Editing a helical minibinder against an Immunity protein 35 domain

The surface that the binder covers is mostly β-strand, with aromatic and aliphatic side chains lying among charged ones and loops at its margins. It belongs to an Immunity protein 35 domain-containing protein from Thermomonosporaceae, and the binder is a 93-residue helical minibinder.

Target sequence: MAKIESPDLGDQETRARLRRLLDRLKDDLGPAIEVQDDDGDWWMAWVTPTRPGALGFGWIYRGDIIFQLDVGGVRWELGRTPEDLDFIEKITQALIDGRVYSIQAPHRVRVVVTLPDGSRETSTTNTGLRGCLPLPFWTRWGQRTRHVPYR

Starting binder: DEEEEEEEQEEIARMFEESKQFLRRKQRELEESVRENNEKAKELVKELKQRMEEEFERMRRSLGHHLHRSDVYSFFFDLWKHLIEVKRKVDKQ

This is the structural model for those sequences.
């Protein structure tokens, strides 16, 4: 039998899942976060932890999901499958728990996130055309930041 | 093909225009929320507006080059985060 790929969630269901995530965060974290969102054609949300050193995040939803961390423009470009939403929730939990560090060098940033199951997710963003220039072994000498838990 | 690329670039330009209009609306709402006698907050909002318009022009000039959808998203996220930060500072005034 061929594998069955999960279909995309509808627009209403995707918005509902993201809204439930935000509501759960507000309930669980209370004053430890500030949430800014504007749920229109472009639904943008941003979660800012109040604790210094904690790493914030947000998204843009307009048919697909751009999920971004508050360091150097590091992001994932996702669809709206159930797996994409699960990914957002897992990364969010890892950020809340402080299971994330970043490495910064000129014109590039890498983030390493340890998910609840112990697996690691990495995303690297280069800024501008200068970010295309090779920097040998930059992840060994780049500035490392261990981000703290939200509470 | 060339027609498909032209259609994508037109959509990217529409996305840019929509994001620009959204950011301008949010900046205007922030500006209107500032008390008349709060000079520190007024200066913060003025600086925000100037930076936003500079970034809008920079992005507009880039439309003459092949852009990706993610370029618009990055542009928008950067300005939205800056607007949120300015709003936070204004609320503390």
């Amino acid at each position: 039998m061929a594998k069955i790929e999960s279909p995309d969630l509808g627009d209403q269901e995707t918005r509902a899942r993201l809204r439930r995530l935000l509501d759960r965060l507000k309930d669980d974290l209370g004053p430890a976060i500030e949430v800014q969102d504007d749920d229109g054609d472009w639904w943008m949300a941003w979660v800012t932890p109040t604790r210094p050193g904690a790493l914030g995040f947000g998204w843009i939803y307009r048919g697909d999901i751009i999920f971004q961390l508050d360091v150097g423009g590091v992001r994932w470009e996702l669809g709206r499958t159930p797996e994409d939403l699960d990914f957002i929730e897992k990364i969010t939990q890892a950020l809340i728990d402080g299971r994330v560090y970043s490495i910064q060098a000129p014109h590039r940033v890498r983030v390493v996130v340890t998910l609840p199951d112990g697996s690691r997710e990495t995303s690297t963003t280069n800024t501008g055309l200068r970010g295309c220039l090779p920097l040998p072994f930059w992840t060994r000498w780049g500035q490392r930041t261990r981000h703290v838990p939200y509470r | 093909d060339e027609e498909e690329e032209e259609e994508e670039q037109e959509e990217i330009a529409r996305m840019f225009e929509e994001s620009k209009q959204f950011l301008r609306r949010k900046q205007r709402e922030l500006e209107e929320s500032v008390r008349e006698n709060n000079e520190k907050a007024k200066e913060l909002v003025k600086e925000l507006k100037q930076r936003m318009e500079e970034e809008f022009e920079r992005m507009r000039r880039s439309l003459g080059h092949h852009l990706h959808r993610s370029d618009v998203y990055s542009f928008f996220f950067d300005l939205w985060k800056h607007l949120i930060e300015v709003k936070r500072k204004v609320d503390k005034q």

All structures here are models, and computation alone, without measurement, decides whether an edit strengthens, weakens or maintains binding. Each round edits the best design so far, called the baseline. Residues belong to the binder unless marked as the target's.

At the start, helix 1 lies against target D38, W42, M44 and R62. Helix 3 sets Y73, F76, F77 and W80 on the strands, around target M44, W46 and I60, and K81 and R88 pair with target D70 and E34.

The first round, K26Y/S74W, scores below the baseline. K26 on helix 1 had formed a salt bridge with target D38, and S74 on helix 3 a hydrogen bond with target R75. The variant cannot be placed reliably on the target, so its contacts are unknown. Losing the charge pair or crowding the serine's site could each be responsible.

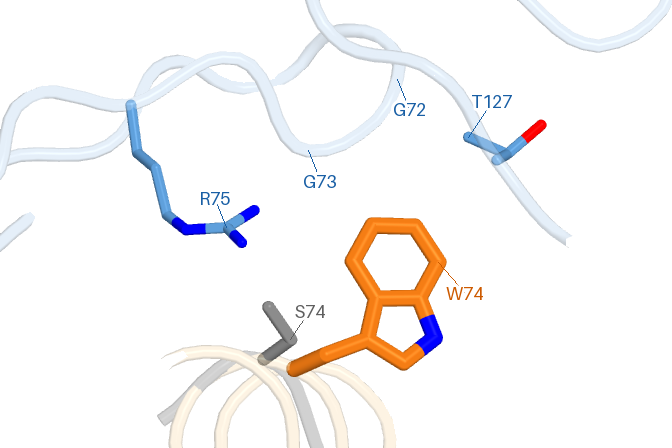
S74W near target G72, G73, R75 and T127, with the old side chain in gray, the new one in orange and target residues in blue. The close-ups each come from a single predicted structure, whose polar contacts are dashed; the text counts only contacts that most of the models share.

F22N, in round 2, is predicted to be tolerated. The phenylalanine on helix 1 rested against target D38 and M44, whereas the small, polar asparagine finds no lasting partner. The binder shifts: E18 loses its bonds to target W42 and R62, while K49 and E53 reach target D38 and W42. These substitute contacts may offset the loss, but with no gain the edit is set aside.

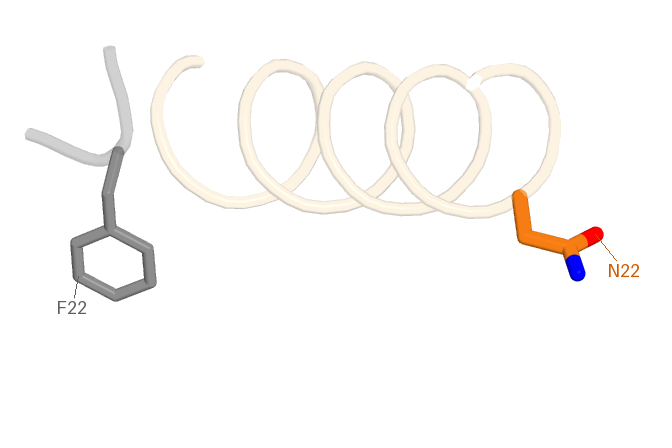
F22N, with the old binder laid onto the new pose and no target residue near enough to draw.

Round 3 tries F77R, which scores level with the baseline. F77 on helix 3 covered target W46, G58, W59, I60 and Q68. Arginine keeps the contact with target W46 and donates a hydrogen bond to the backbone of target G72, and in the altered pose R69 pairs with target E77. Polar bonds seem to compensate for the reduced packing, and F77 stays.

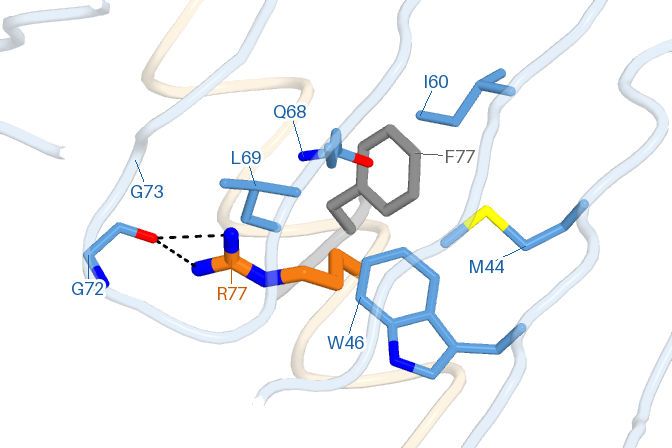
F77R among target M44, W46, I60, Q68 and G72.

Y73G/I84L, in round 4, is predicted to be damaging. On helix 3, Y73 had packed against target I60 and I66, and I84 against target Q36. No dependable model of the complex emerges. Glycine removes a ring from a hydrophobic patch and tends to destabilize helices, making it the likelier cause, although the two edits are not separated.

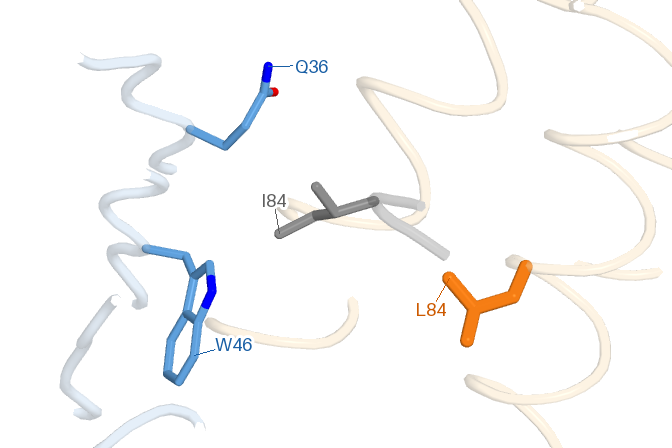
I84L beside target Q36 and W46, with the variant laid onto the earlier design's pose.

With W80H in round 5, the prediction is essentially unchanged. Histidine touches target M44 just as the tryptophan did, so a smaller ring appears sufficient at this helix 3 position. The starting design remains the baseline.

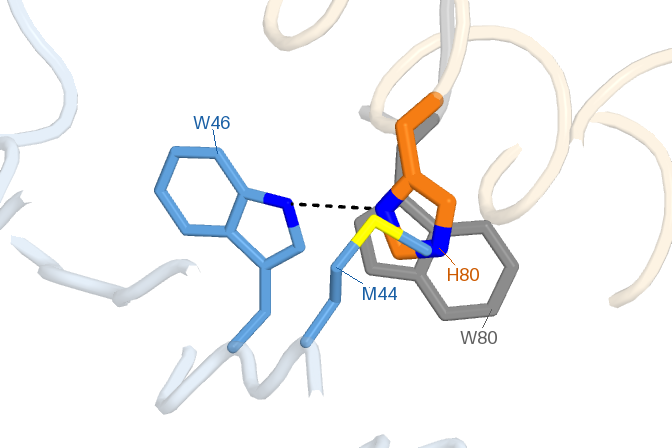
W80H next to target M44 and W46.

Round 6 introduces K81R/I84Q and scores far above the baseline. Arginine preserves both roles of the lysine, lying on target W46 and forming a salt bridge with target D70. Glutamine only grazes target Q36, D37 and D38, where isoleucine had packed on the first of these. Elsewhere, F77 adds target M44 and E18 loses its hydrogen bond to target W42. A flat guanidinium group suits a site with both an indole and a carboxylate, which may explain the gain, but neither edit is tested alone. Both enter the new baseline.

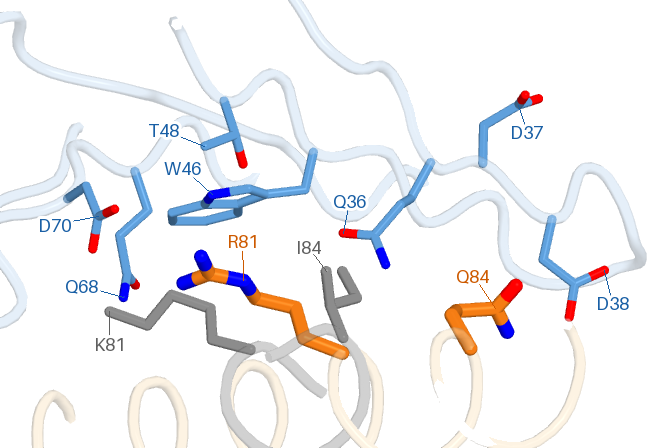
K81R/I84Q with target Q36, D37, D38, W46, T48 and D70.

In round 7, D71E/R88Y is predicted to be severely damaging. D71, early in helix 3, had accepted a hydrogen bond from the backbone of target G128, and the longer glutamate merely brushes that loop. Farther along, tyrosine gives up the salt bridge of R88 with target E34 and gains no stable contact. The binder moves, and E18 and F22 lose contacts. Two separated polar anchors disappear together, and either could matter.

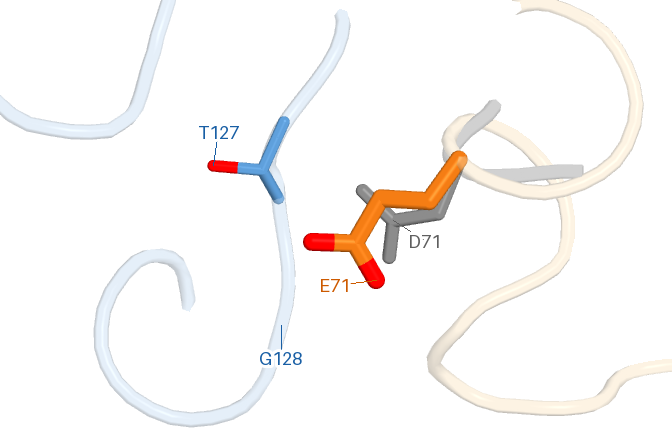
D71E beside target T127 and G128.

R81S, in round 8, scores far below the baseline. Serine is too short to replace the arginine against target W46 and D70, and it holds no partner. As the pose changes, F77 loses target M44 and G58, and W80 loses target D37. New helix 1 salt bridges, from E11 to target R62 and R25 to target D38, evidently do not compensate.

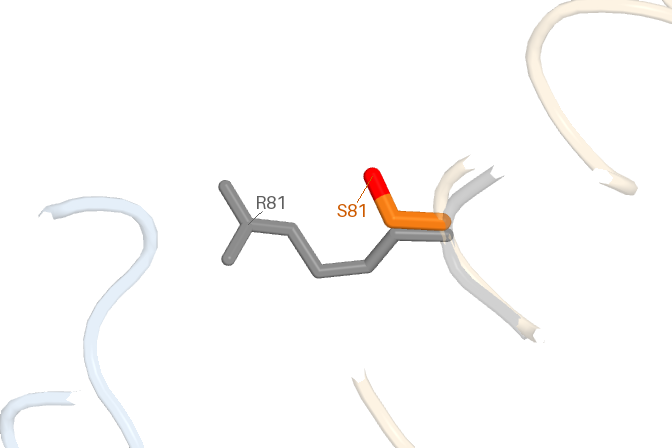
R81S, with the old binder laid onto the new pose and no target residue within drawing range.

Round 9 combines R81W/R88H, and the predicted damage is large. Tryptophan still packs on target W46 but cannot form the salt bridge with target D70, and histidine fails to keep the one with target E34. The binder slides, drawing F77 off target G58 and W59. Removing two positive charges that faced acidic residues is a plausible cause.

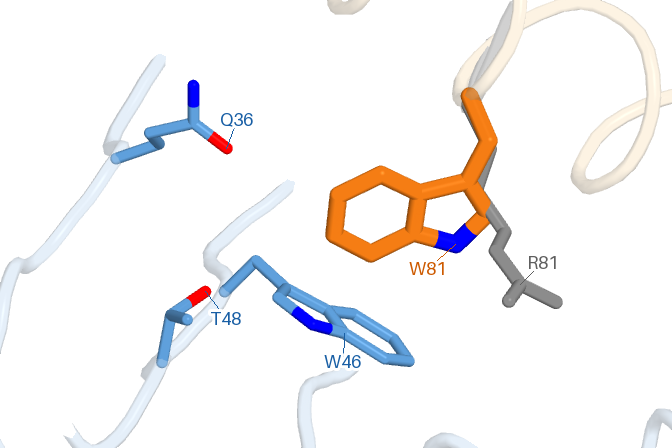
R81W near target Q36, W46 and T48, with the old binder laid onto the new pose.

The single edit R81F, in round 10, scores below the baseline. Phenylalanine retains the packing on target W46 without the bridge to target D70, and F77 again leaves target G58 and W59. The penalty is milder than with serine, which suggests that covering the indole helps but that the arginine's charge or hydrogen bonding is also needed.

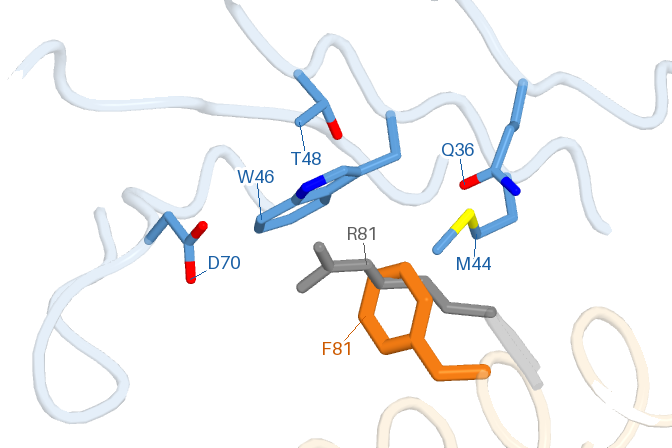
R81F among target Q36, W46, T48 and D70.

F22Y/R81E, in round 11, falls far below the baseline. F22 had rested on target W42 and M44, whereas tyrosine packs on target D38 and M44 and hydrogen-bonds to the aspartate. Glutamate abandons target W46 and D70 for hydrogen bonds to target Q68 and the backbone of target G73, and F77 loses packing in the shifted pose. Charge reversal near target D70 is the probable culprit, given the other variants at position 81, though the tyrosine may contribute.

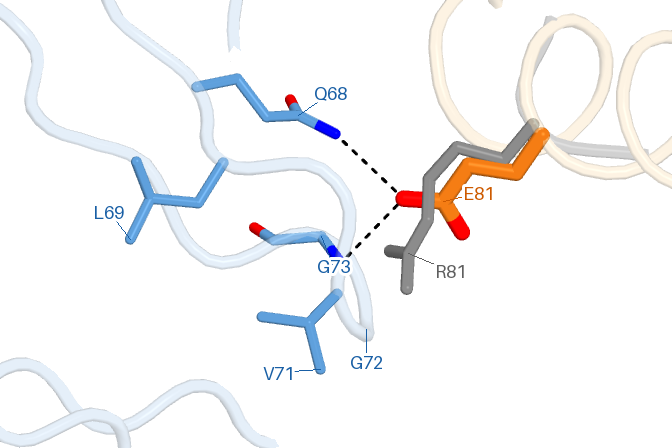
R81E near target Q68, G72 and G73, with the old binder laid onto the new pose.

Round 12 makes the edit R69Q, which is predicted to be highly damaging. In the baseline, R69 at the start of helix 3 forms a salt bridge with target E77 while lying close to the like charge of target R75. Neutral glutamine only skims target R75 and N126, and E18 and F22 lose contacts on helix 1. The salt bridge appears to be worth more than the repulsion costs.

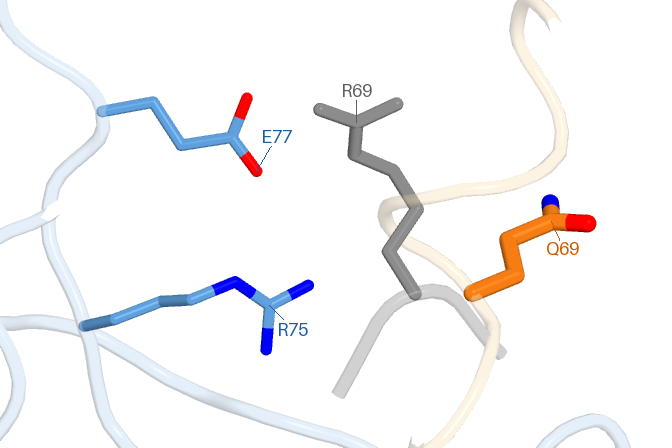
R69Q beside target R75 and E77.

R69F, in round 13, scores far below the baseline. The ring could in principle stack on target R75, but it hardly reaches it and cannot pair with target E77. The binder shifts and sheds the same helix 1 contacts. Since polar and aromatic replacements both fare badly, the missing positive charge is the simplest explanation.

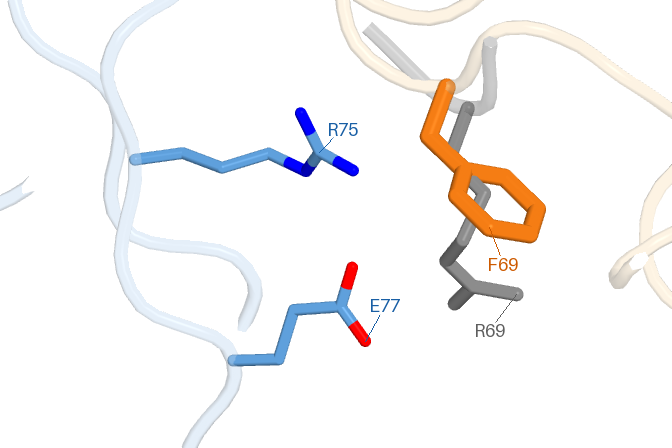
R69F alongside target R75 and E77.

In round 14, K40E is predicted to be advantageous, and it joins the baseline. Position 40 lies on helix 2, and neither lysine nor glutamate makes a persistent contact with the target. The contacts do not explain the gain; an effect on the binder's own charge balance is possible.

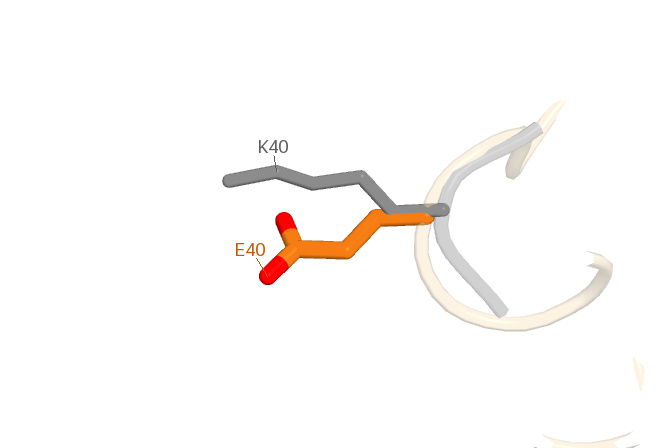
K40E, with no target residue close enough to be shown.

Round 15 tests D71E/F77Y, and the variant scores far below the baseline. Glutamate again loses the aspartate's bond to the backbone of target G128, while nearby H68 leaves target T127 and R69 leaves target E77. Tyrosine hydrogen-bonds to the backbone of target A45 and keeps target G58, I60 and Q68, but gives up target M44, W46 and W59. Both variants carrying D71E do badly, hinting that the loop needs the shorter acid, although that edit is never isolated.

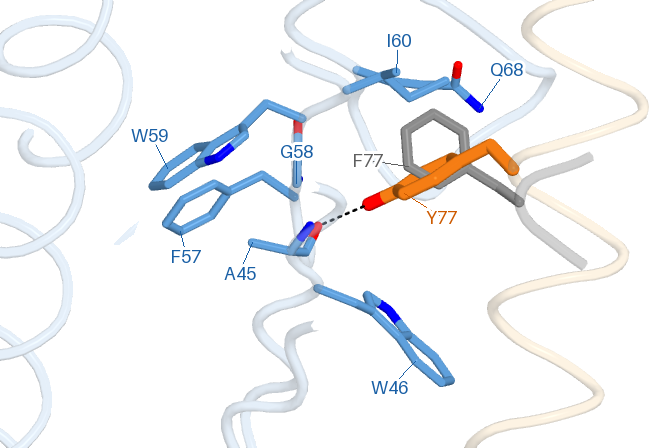
F77Y among target A45, W46, G58, W59, I60 and Q68.

M15L/Q84Y, in round 16, scores above the baseline, and both edits are kept. On helix 1, neither methionine nor leucine at position 15 now touches the target consistently. The glutamine at position 84 packed on target Q36, and tyrosine extends this to target D37. R25 gains a salt bridge with target D41, H66 meets target R130, and R81 hydrogen-bonds to target Q36, while K26 loses some packing on target D38. Broader coverage by the ring may be the reason, though an indirect effect of leucine cannot be excluded.

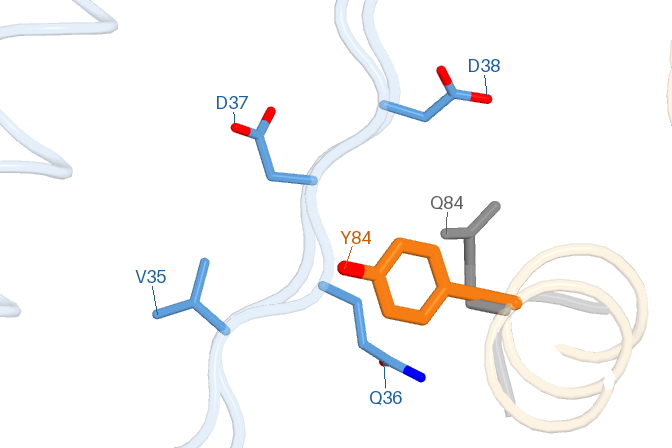
Q84Y against target V35, Q36, D37 and D38.

This design is the best overall. It carries M15L/K40E/K81R/I84Y relative to the start, scores far above it, and has a confidently modelled interface.

Final binder: DEEEEEEEQEEIARLFEESKQFLRRKQRELEESVRENNEEAKELVKELKQRMEEEFERMRRSLGHHLHRSDVYSFFFDLWRHLYEVKRKVDKQ

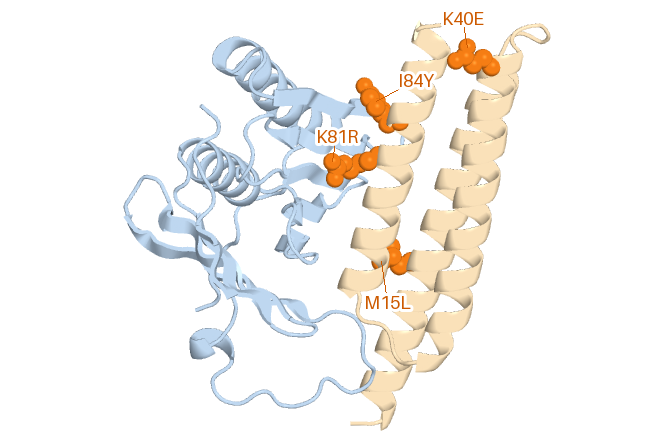
The final complex, with the target in pale blue, the binder in pale orange and the side chains that differ from the start as orange spheres.

The predictions favor a binder that lays an aromatic helical face on this target's strands and secures it with polar side chains. Y73, F76, F77 and W80 cover the patch around target M44, W46, I60 and I66, and Y84 continues onto target Q36 and D37. Helix 1 supports them through F22 on target W42 and M44, and through E18, R25 and K26 paired with target R62, D41 and D38. In the starting design, positions 22, 77 and 80 each tolerate a more polar residue, without benefit.

The clearest predicted preferences are for arginine at position 69, opposite target E77, and at position 81, lying on target W46. R81 pairs with target D70 in earlier models and hydrogen-bonds to target Q36 and T48 in the final one, so its site seems to want length, packing and hydrogen-bond donors together. Small, aromatic or acidic residues at 81 and uncharged ones at 69 are best avoided. On the weaker evidence of paired edits, the predictions also favor keeping the short D71 against the backbone of target G128, the ring at 73, a small polar residue at 74 and the positive charges at 26 and 88.